Mutations in a minibinder against a Streptomyces HEAT repeat protein

The binder covers a mostly helical surface of a HEAT repeat domain-containing protein from Streptomyces, where hydrophobic side chains lie among acidic and basic ones, with loops at the edges.

Target sequence: MEYQKPELVTAEKAAVIFGSGQPREISETLIAASLNLQDREWVEKWLIHFTSHPDSDVRRAAALALGHLARLHRQVSREAVEAVRRLRDDQSLAGAAADALEDVEIFTREP

Starting binder, 64 residues: SNHKLSPVMIELMIDTLEKLIPDLKKAFEAWVAAGGGGDPKVDRELERAKLAVISAASDILRYL

Modelled complex:
């Protein structure tokens, strides 16, 4: 029948948006990638890059993405953790950063 | 704060939560099969499955 499900993000489509998209598009695409793409390291590269973006909503999306990767993959790189940890210096982002770092502690803790 | 996520993003988060429910059920069934506590690996996997559901739901509630 004619109903179409929302399109799942692909790495190829995400890369185009990350290279030229507006802040809202980048933020939504980063969140979708963190939830749907299998290649954790590829998503981490982009979230690390976007922790220094001038738009605070993009930086917030990078923090949220870290929490998603920790929950879904049970592993995140030290570089990604440090990038999000630095966001705590921005009062408007400290809550999102703290929540993501808590997810890292919960889901990547050794058995 | 006014950082609510779009309906498309909330729908993606809901879809992710839906996938976590079967995982929790499998972890619970394994926990029962192992005797309902006392096996550290099984106990930990159940705890993580529970927390994943809670975290996903909390994200939805925080940003909806």
């Amino acid at each position: 029948m004619e109903y179409q499900k929302p399109e799942l993000v692909t790495a190829e489509k995400a890369a185009v948006i990350f290279g030229s998209g507006q802040p809202r598009e980048i933020s939504e695409t980063l969140i979708a990638a963190s939830l749907n793409l299998q290649d954790r390291e590829w998503v981490e590269k982009w979230l690390i890059h976007f922790t220094s973006h001038p738009d605070s909503d993009v930086r917030r999306a990078a923090a949220l993405a870290l929490g998603h990767l920790a929950r879904l993959h049970r592993q995140v790189s030290r570089e990604a953790v440090e990038a999000v940890r630095r966001l705590r210096d921005d009062q408007s982002l400290a809550g999102a950063a703290a929540d993501a770092l808590e997810d890292v502690e919960i889901f990547t803790r050794e058995p | 704060s006014n950082h609510k996520l779009s309906p498309v993003m909330i729908e993606l988060m809901i879809d992710t939560l839906e996938k976590l429910i079967p995982d929790l059920k499998k972890a619970f069934e394994a926990w029962v099969a192992a005797g309902g506590g006392g096996d550290p690996k099984v106990d930990r996997e159940l705890e993580r499955a529970k927390l994943a559901v809670i975290s996903a739901a909390s994200d939805i509630l925080r940003y909806l």

All structures and binding outcomes described here are computed, and none has been tested by experiment.

At the start, the binder's N-terminal loop and first helix cover target E28, I31, A32, L35 and R60. Its second helix runs from target P111 and R74, past F107 and R71, to D99 and L64. Each variant is made from the best design so far, called the reference, and compared with it.

R48Y leaves the binder's predicted hold on the target tighter than that of the starting design. R48, in the second helix, lies against target R74, bringing positive charges together. Tyrosine keeps that contact and the hydrogen bond to the backbone of target R109, probably helping by removing the repulsion. Binder S55 also gains a hydrogen bond to target R71. The mutation is carried forward.

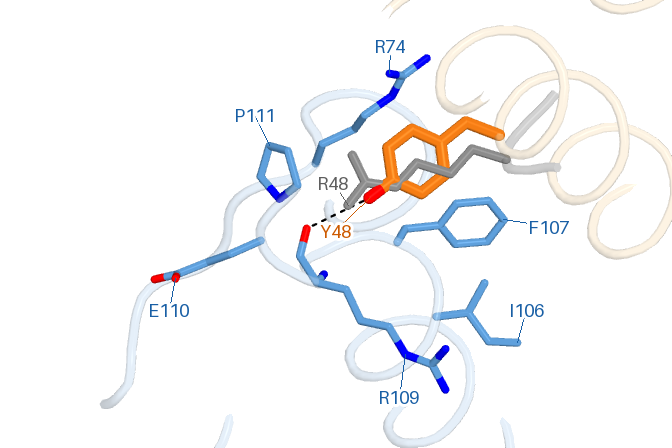
R48Y, with the old side chain in gray, the new one in orange, and target residues including R74, F107 and R109 in blue. In every panel, a dashed line is a polar contact in that particular model; the text follows the consensus of the predictions, so the two can differ.

Variant L51K has increased predicted affinity relative to the reference. Like the leucine at this second-helix position, lysine rests against target I106 and F107, but it adds salt bridges to target E102 and D103. A hydrocarbon stem with a charged tip appears to suit this border between hydrophobic and acidic surface, although binder S55 and D59 lose their polar links to target R71. The mutation is kept.

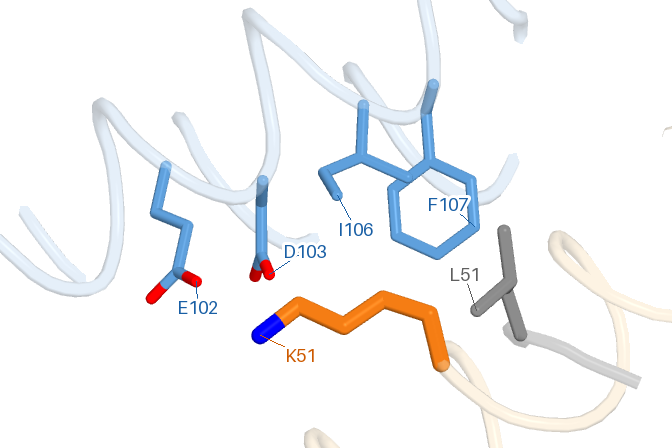
L51K beside target E102, D103, I106 and F107.

The binder is changed by V8K, with no net effect on modelled binding. V8, early in the first helix, touches target Y3 and P6, whereas lysine retains only P6. Binder P7 and L12 also lose contacts with this target loop, apparently at little cost. The reference stands.

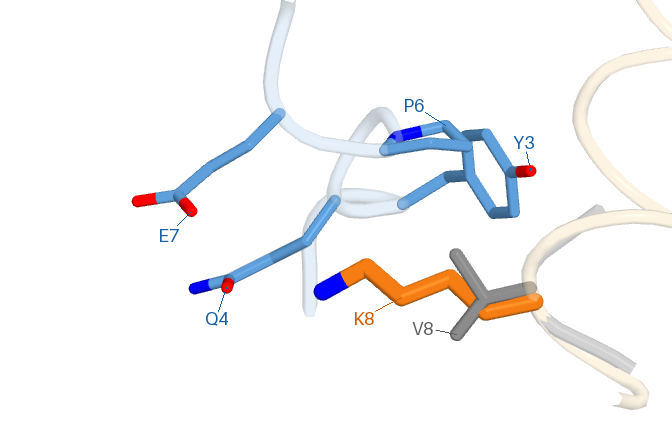
V8K near target Y3, Q4, P6 and E7.

After P7F, the binder shows a large predicted loss of affinity. P7 contacts target Y3 in the reference, but the variant cannot be placed reliably on the target, so its contacts are unknown. Proline may help set the start of the first helix in a way that phenylalanine cannot. P7 is retained.

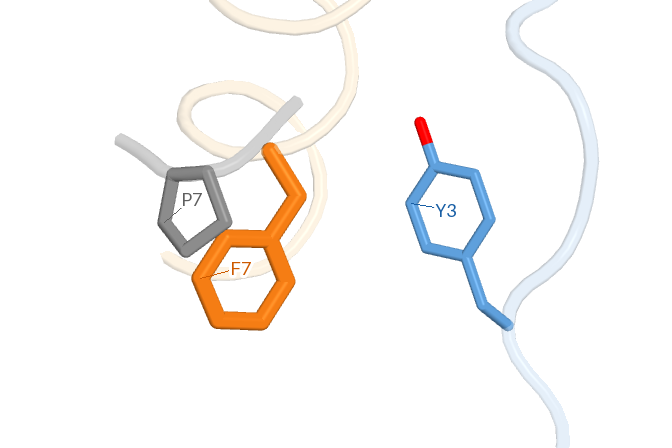
P7F with target Y3.

R44S loosens the predicted hold on the target. R44, in the second helix, sits near the like charge of target R109, and serine makes no consistent target contact. Although that repulsion goes, so does the salt bridge from binder E47 to R109, along with the contacts of binder Y48 and V8 with target F107 and Y3, respectively. These indirect losses may explain the result, and the mutation is dropped.

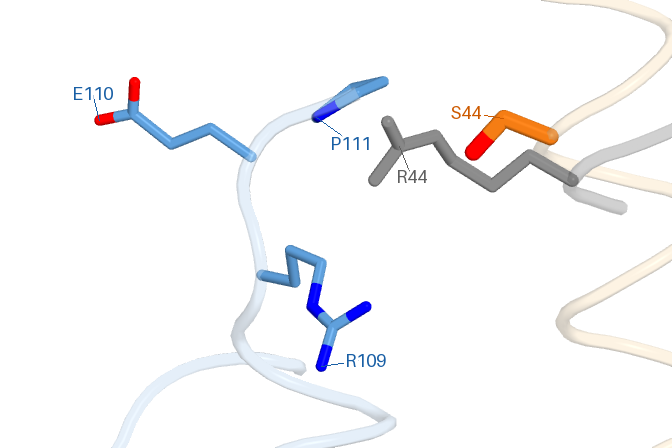
R44S beside target R109, E110 and P111.

Variant L5K has greatly decreased predicted affinity. L5, in the binder's N-terminal loop, lies against target I31, and the lysine variant yields no dependable bound arrangement. Placing a charge on this hydrophobic patch is the likely cost. Leucine stays.

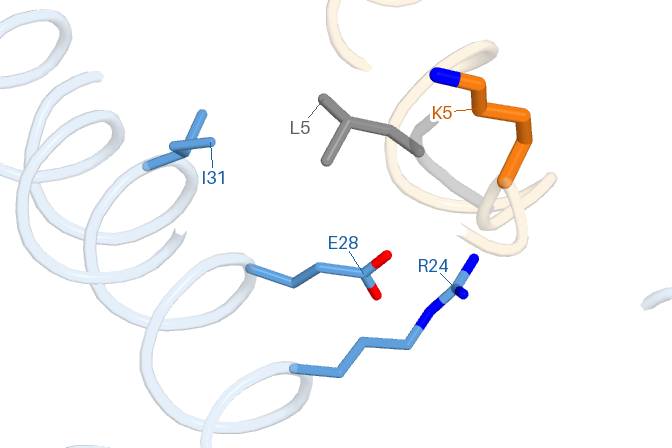
L5K, laid onto the earlier design's pose, with target R24, E28 and I31.

The binder is changed by D59R, and modelled binding is enhanced. D59, in the second helix, touches target L64 and hydrogen-bonds to target H68. Arginine instead forms salt bridges with target D99, E102 and D103 and a hydrogen bond to the D99 backbone, so the gain plausibly comes from matching this acidic cluster. Elsewhere, binder L5 shifts from target I31 to L64, and binder H3 meets target S92. This variant becomes the reference.

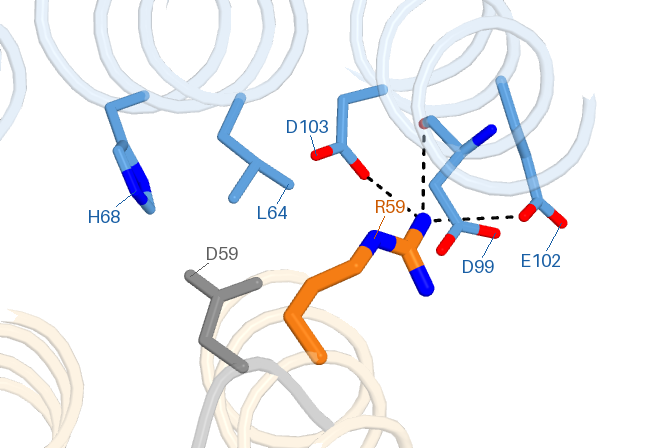
D59R among target L64, H68, D99, E102 and D103.

After N2P, predicted affinity is on a par with the reference. Neither asparagine nor proline at this N-terminal loop position stays in contact with the target, which fits the neutral result. The mutation is not adopted.

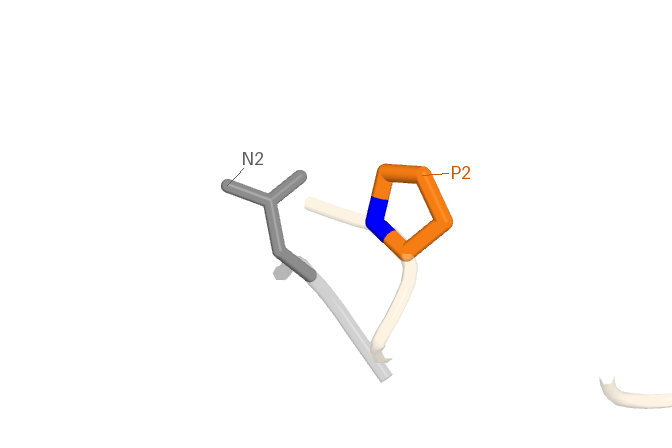
N2P, with no target residue close enough to be drawn.

M9F leaves the predicted hold far looser. M9, in the first helix, nestles among target S27, E28 and I31, while phenylalanine reaches only S27. Binder L5 also loses target L64, and binder P7 and E11 lose target Y3. The rigid ring probably cannot follow a surface to which flexible methionine adapts. M9 is retained.

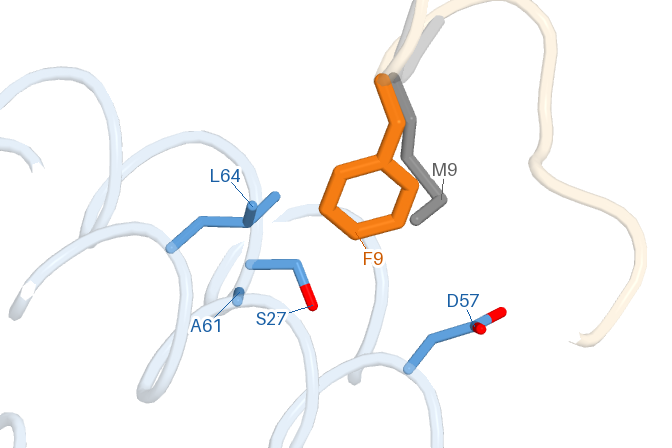
M9F, with the old binder laid onto the new pose, near target S27, D57, A61 and L64.

Variant S55K roughly matches the reference in predicted affinity. S55, in the second helix, hydrogen-bonds to target D103 and touches target F107. Lysine contacts target I106 and forms salt bridges with target D99, E102 and D103, but takes over the D99 backbone hydrogen bond from binder R59. Binder T16 and L20 also lose target contacts. The new charge may largely compete for partners that R59 already engages. The reference is unchanged.

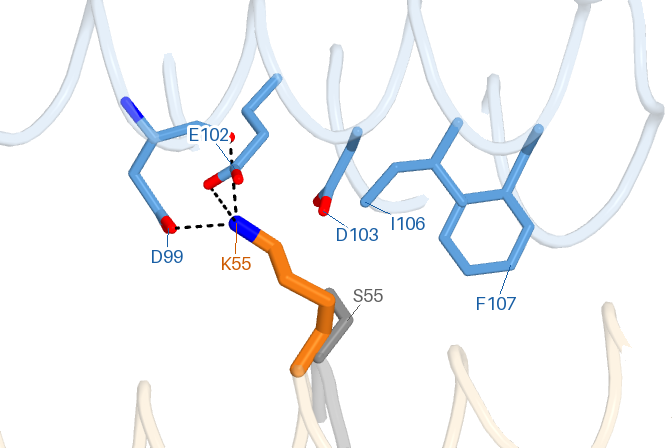
S55K with target D99, E102, D103, I106 and F107.

The binder is changed by R62L, and modelled binding is severely impaired. R62, near the end of the second helix, lies against target D99 and forms a salt bridge with it. Leucine cannot supply that pairing, and no trustworthy complex emerges, suggesting that the bridge anchors this end of the binder. Arginine stays.

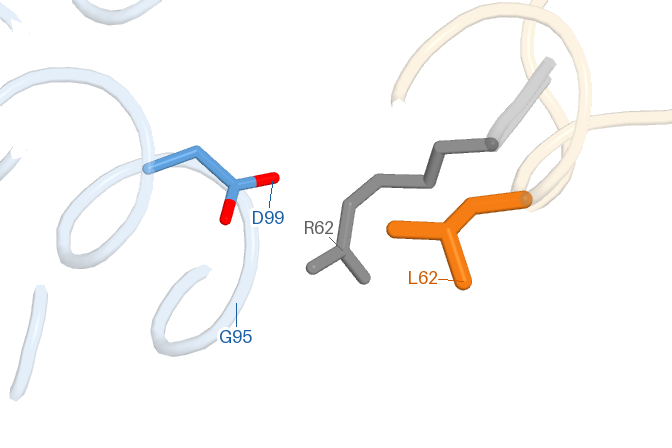
R62L near target G95 and D99.

After T16E, the binder shows a predicted gain in affinity. T16, in the first helix, touches target L35. Glutamate preserves that contact and adds a salt bridge to target R71. Its length and negative charge appear to suit a spot where a basic residue borders hydrophobic surface. The mutation is carried forward.

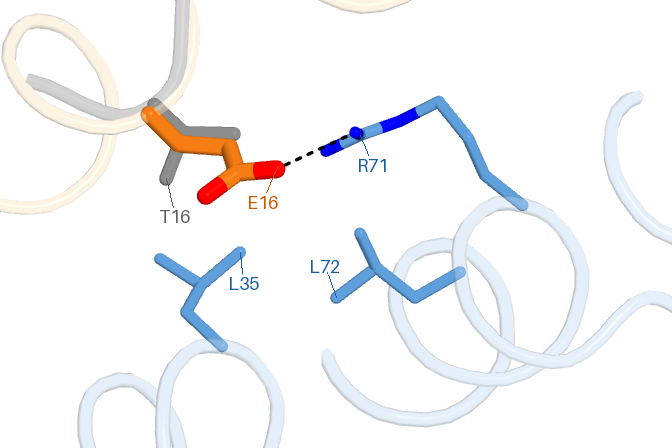
T16E beside target L35, R71 and L72.

A56W makes the predicted hold much looser. A56, in the second helix, only grazes target R71. Tryptophan contacts target H68, but binder K51 parts from target F107, binder A52 from target R71, and binder P7 from target Y3. The bulky ring probably wedges the surfaces apart. Alanine is retained.

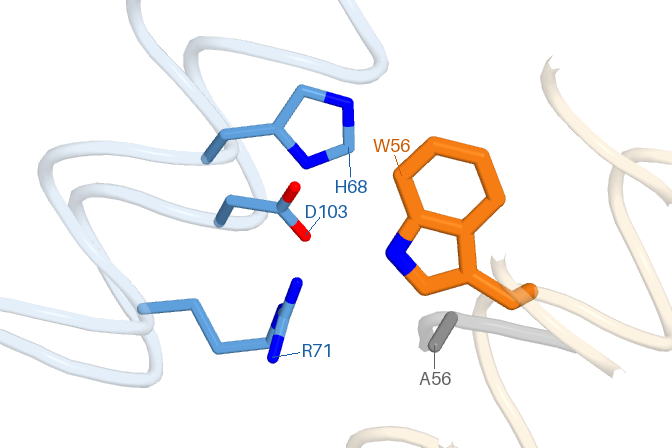
A56W with target H68, R71 and D103.

Variant M13R has sharply decreased predicted affinity. M13, in the first helix, makes glancing contact with target I31, L35 and H68. Arginine hydrogen-bonds to H68, while binder Y63 gains a hydrogen bond to target D99 and binder S6 loses its close fit against target E28. These changes alone do not explain so large a loss, though burying a charge in largely hydrophobic surroundings might. The mutation is dropped.

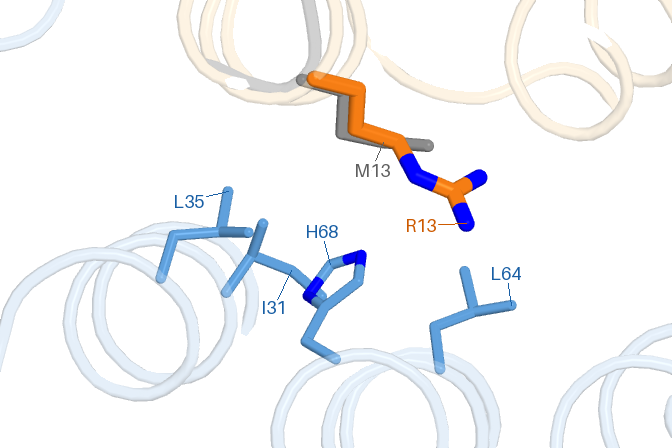
M13R among target I31, L35, L64 and H68.

The binder is changed by V8L, and modelled binding stays about the same. V8 now touches target P6 and E28, and leucine keeps only E28. Together with V8K, this suggests a tolerant position. The reference keeps valine.

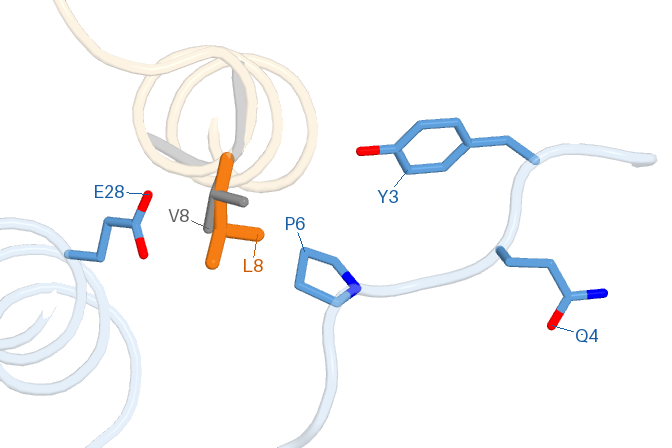
V8L near target Y3, Q4, P6 and E28.

After E11Y, predicted affinity is about level with the reference. E11, in the first helix, hydrogen-bonds to target Y3 and touches target P6. Tyrosine lies along target Y3, K5 and P6 without that bond, and binder P7 loses its contact with Y3. The gains and losses seem to cancel, and the mutation is not adopted.

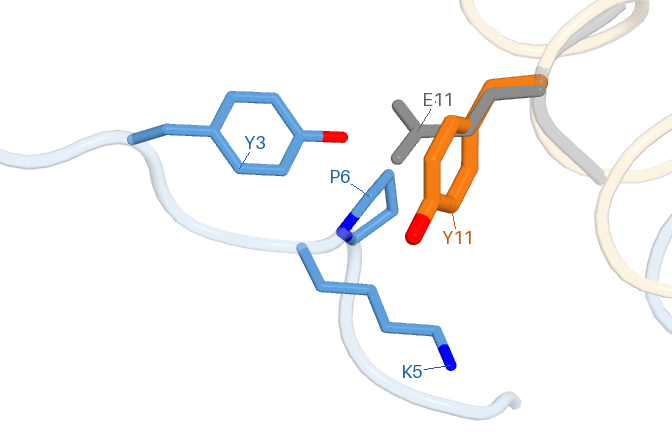
E11Y beside target Y3, K5 and P6.

The best design combines R48Y, L51K, D59R and T16E. Its interface is modelled with confidence, and it is predicted to bind far better than the starting design.

Final sequence: SNHKLSPVMIELMIDELEKLIPDLKKAFEAWVAAGGGGDPKVDRELEYAKKAVISAASRILRYL

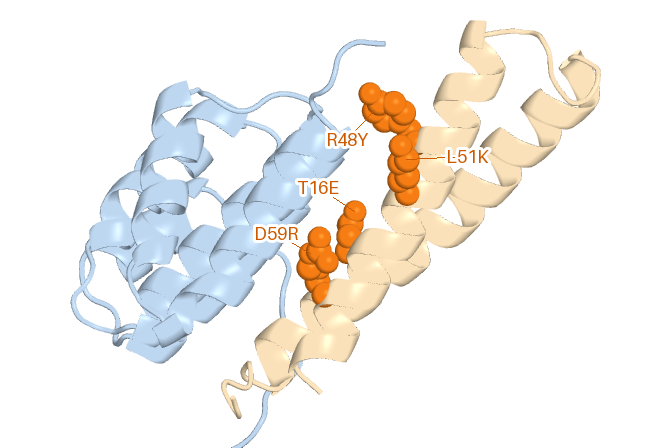
The whole final complex, with the target in pale blue, the binder in pale orange and the side chains that differ from the start as orange spheres.

Against this target, the predictions favor matching charges around a closely fitted hydrophobic patch. The target's acidic D99, E102 and D103 call for long basic side chains, supplied by binder R59 and R62, while a further lysine at binder position 55 adds no net benefit. Lysine is also favored at binder position 51, although in the final model it rests on target I106 and F107 without its earlier salt bridges. The target's basic R71 and R74 pair with binder E16 and E45, respectively, and neutral tyrosine is preferred to arginine at binder position 48, beside R74.

Facing target I31, L35 and L64, the predictions favor keeping the nonpolar binder residues L5, M9 and M13. They also favor retaining binder P7, R44 and the small A56, whereas binder positions 2, 8 and 11 tolerate the mutations tried. The binder changes to avoid are positive charge at 5 or 13, aromatic bulk at 7, 9 or 56, and removal of the arginine at 62 that pairs with target D99.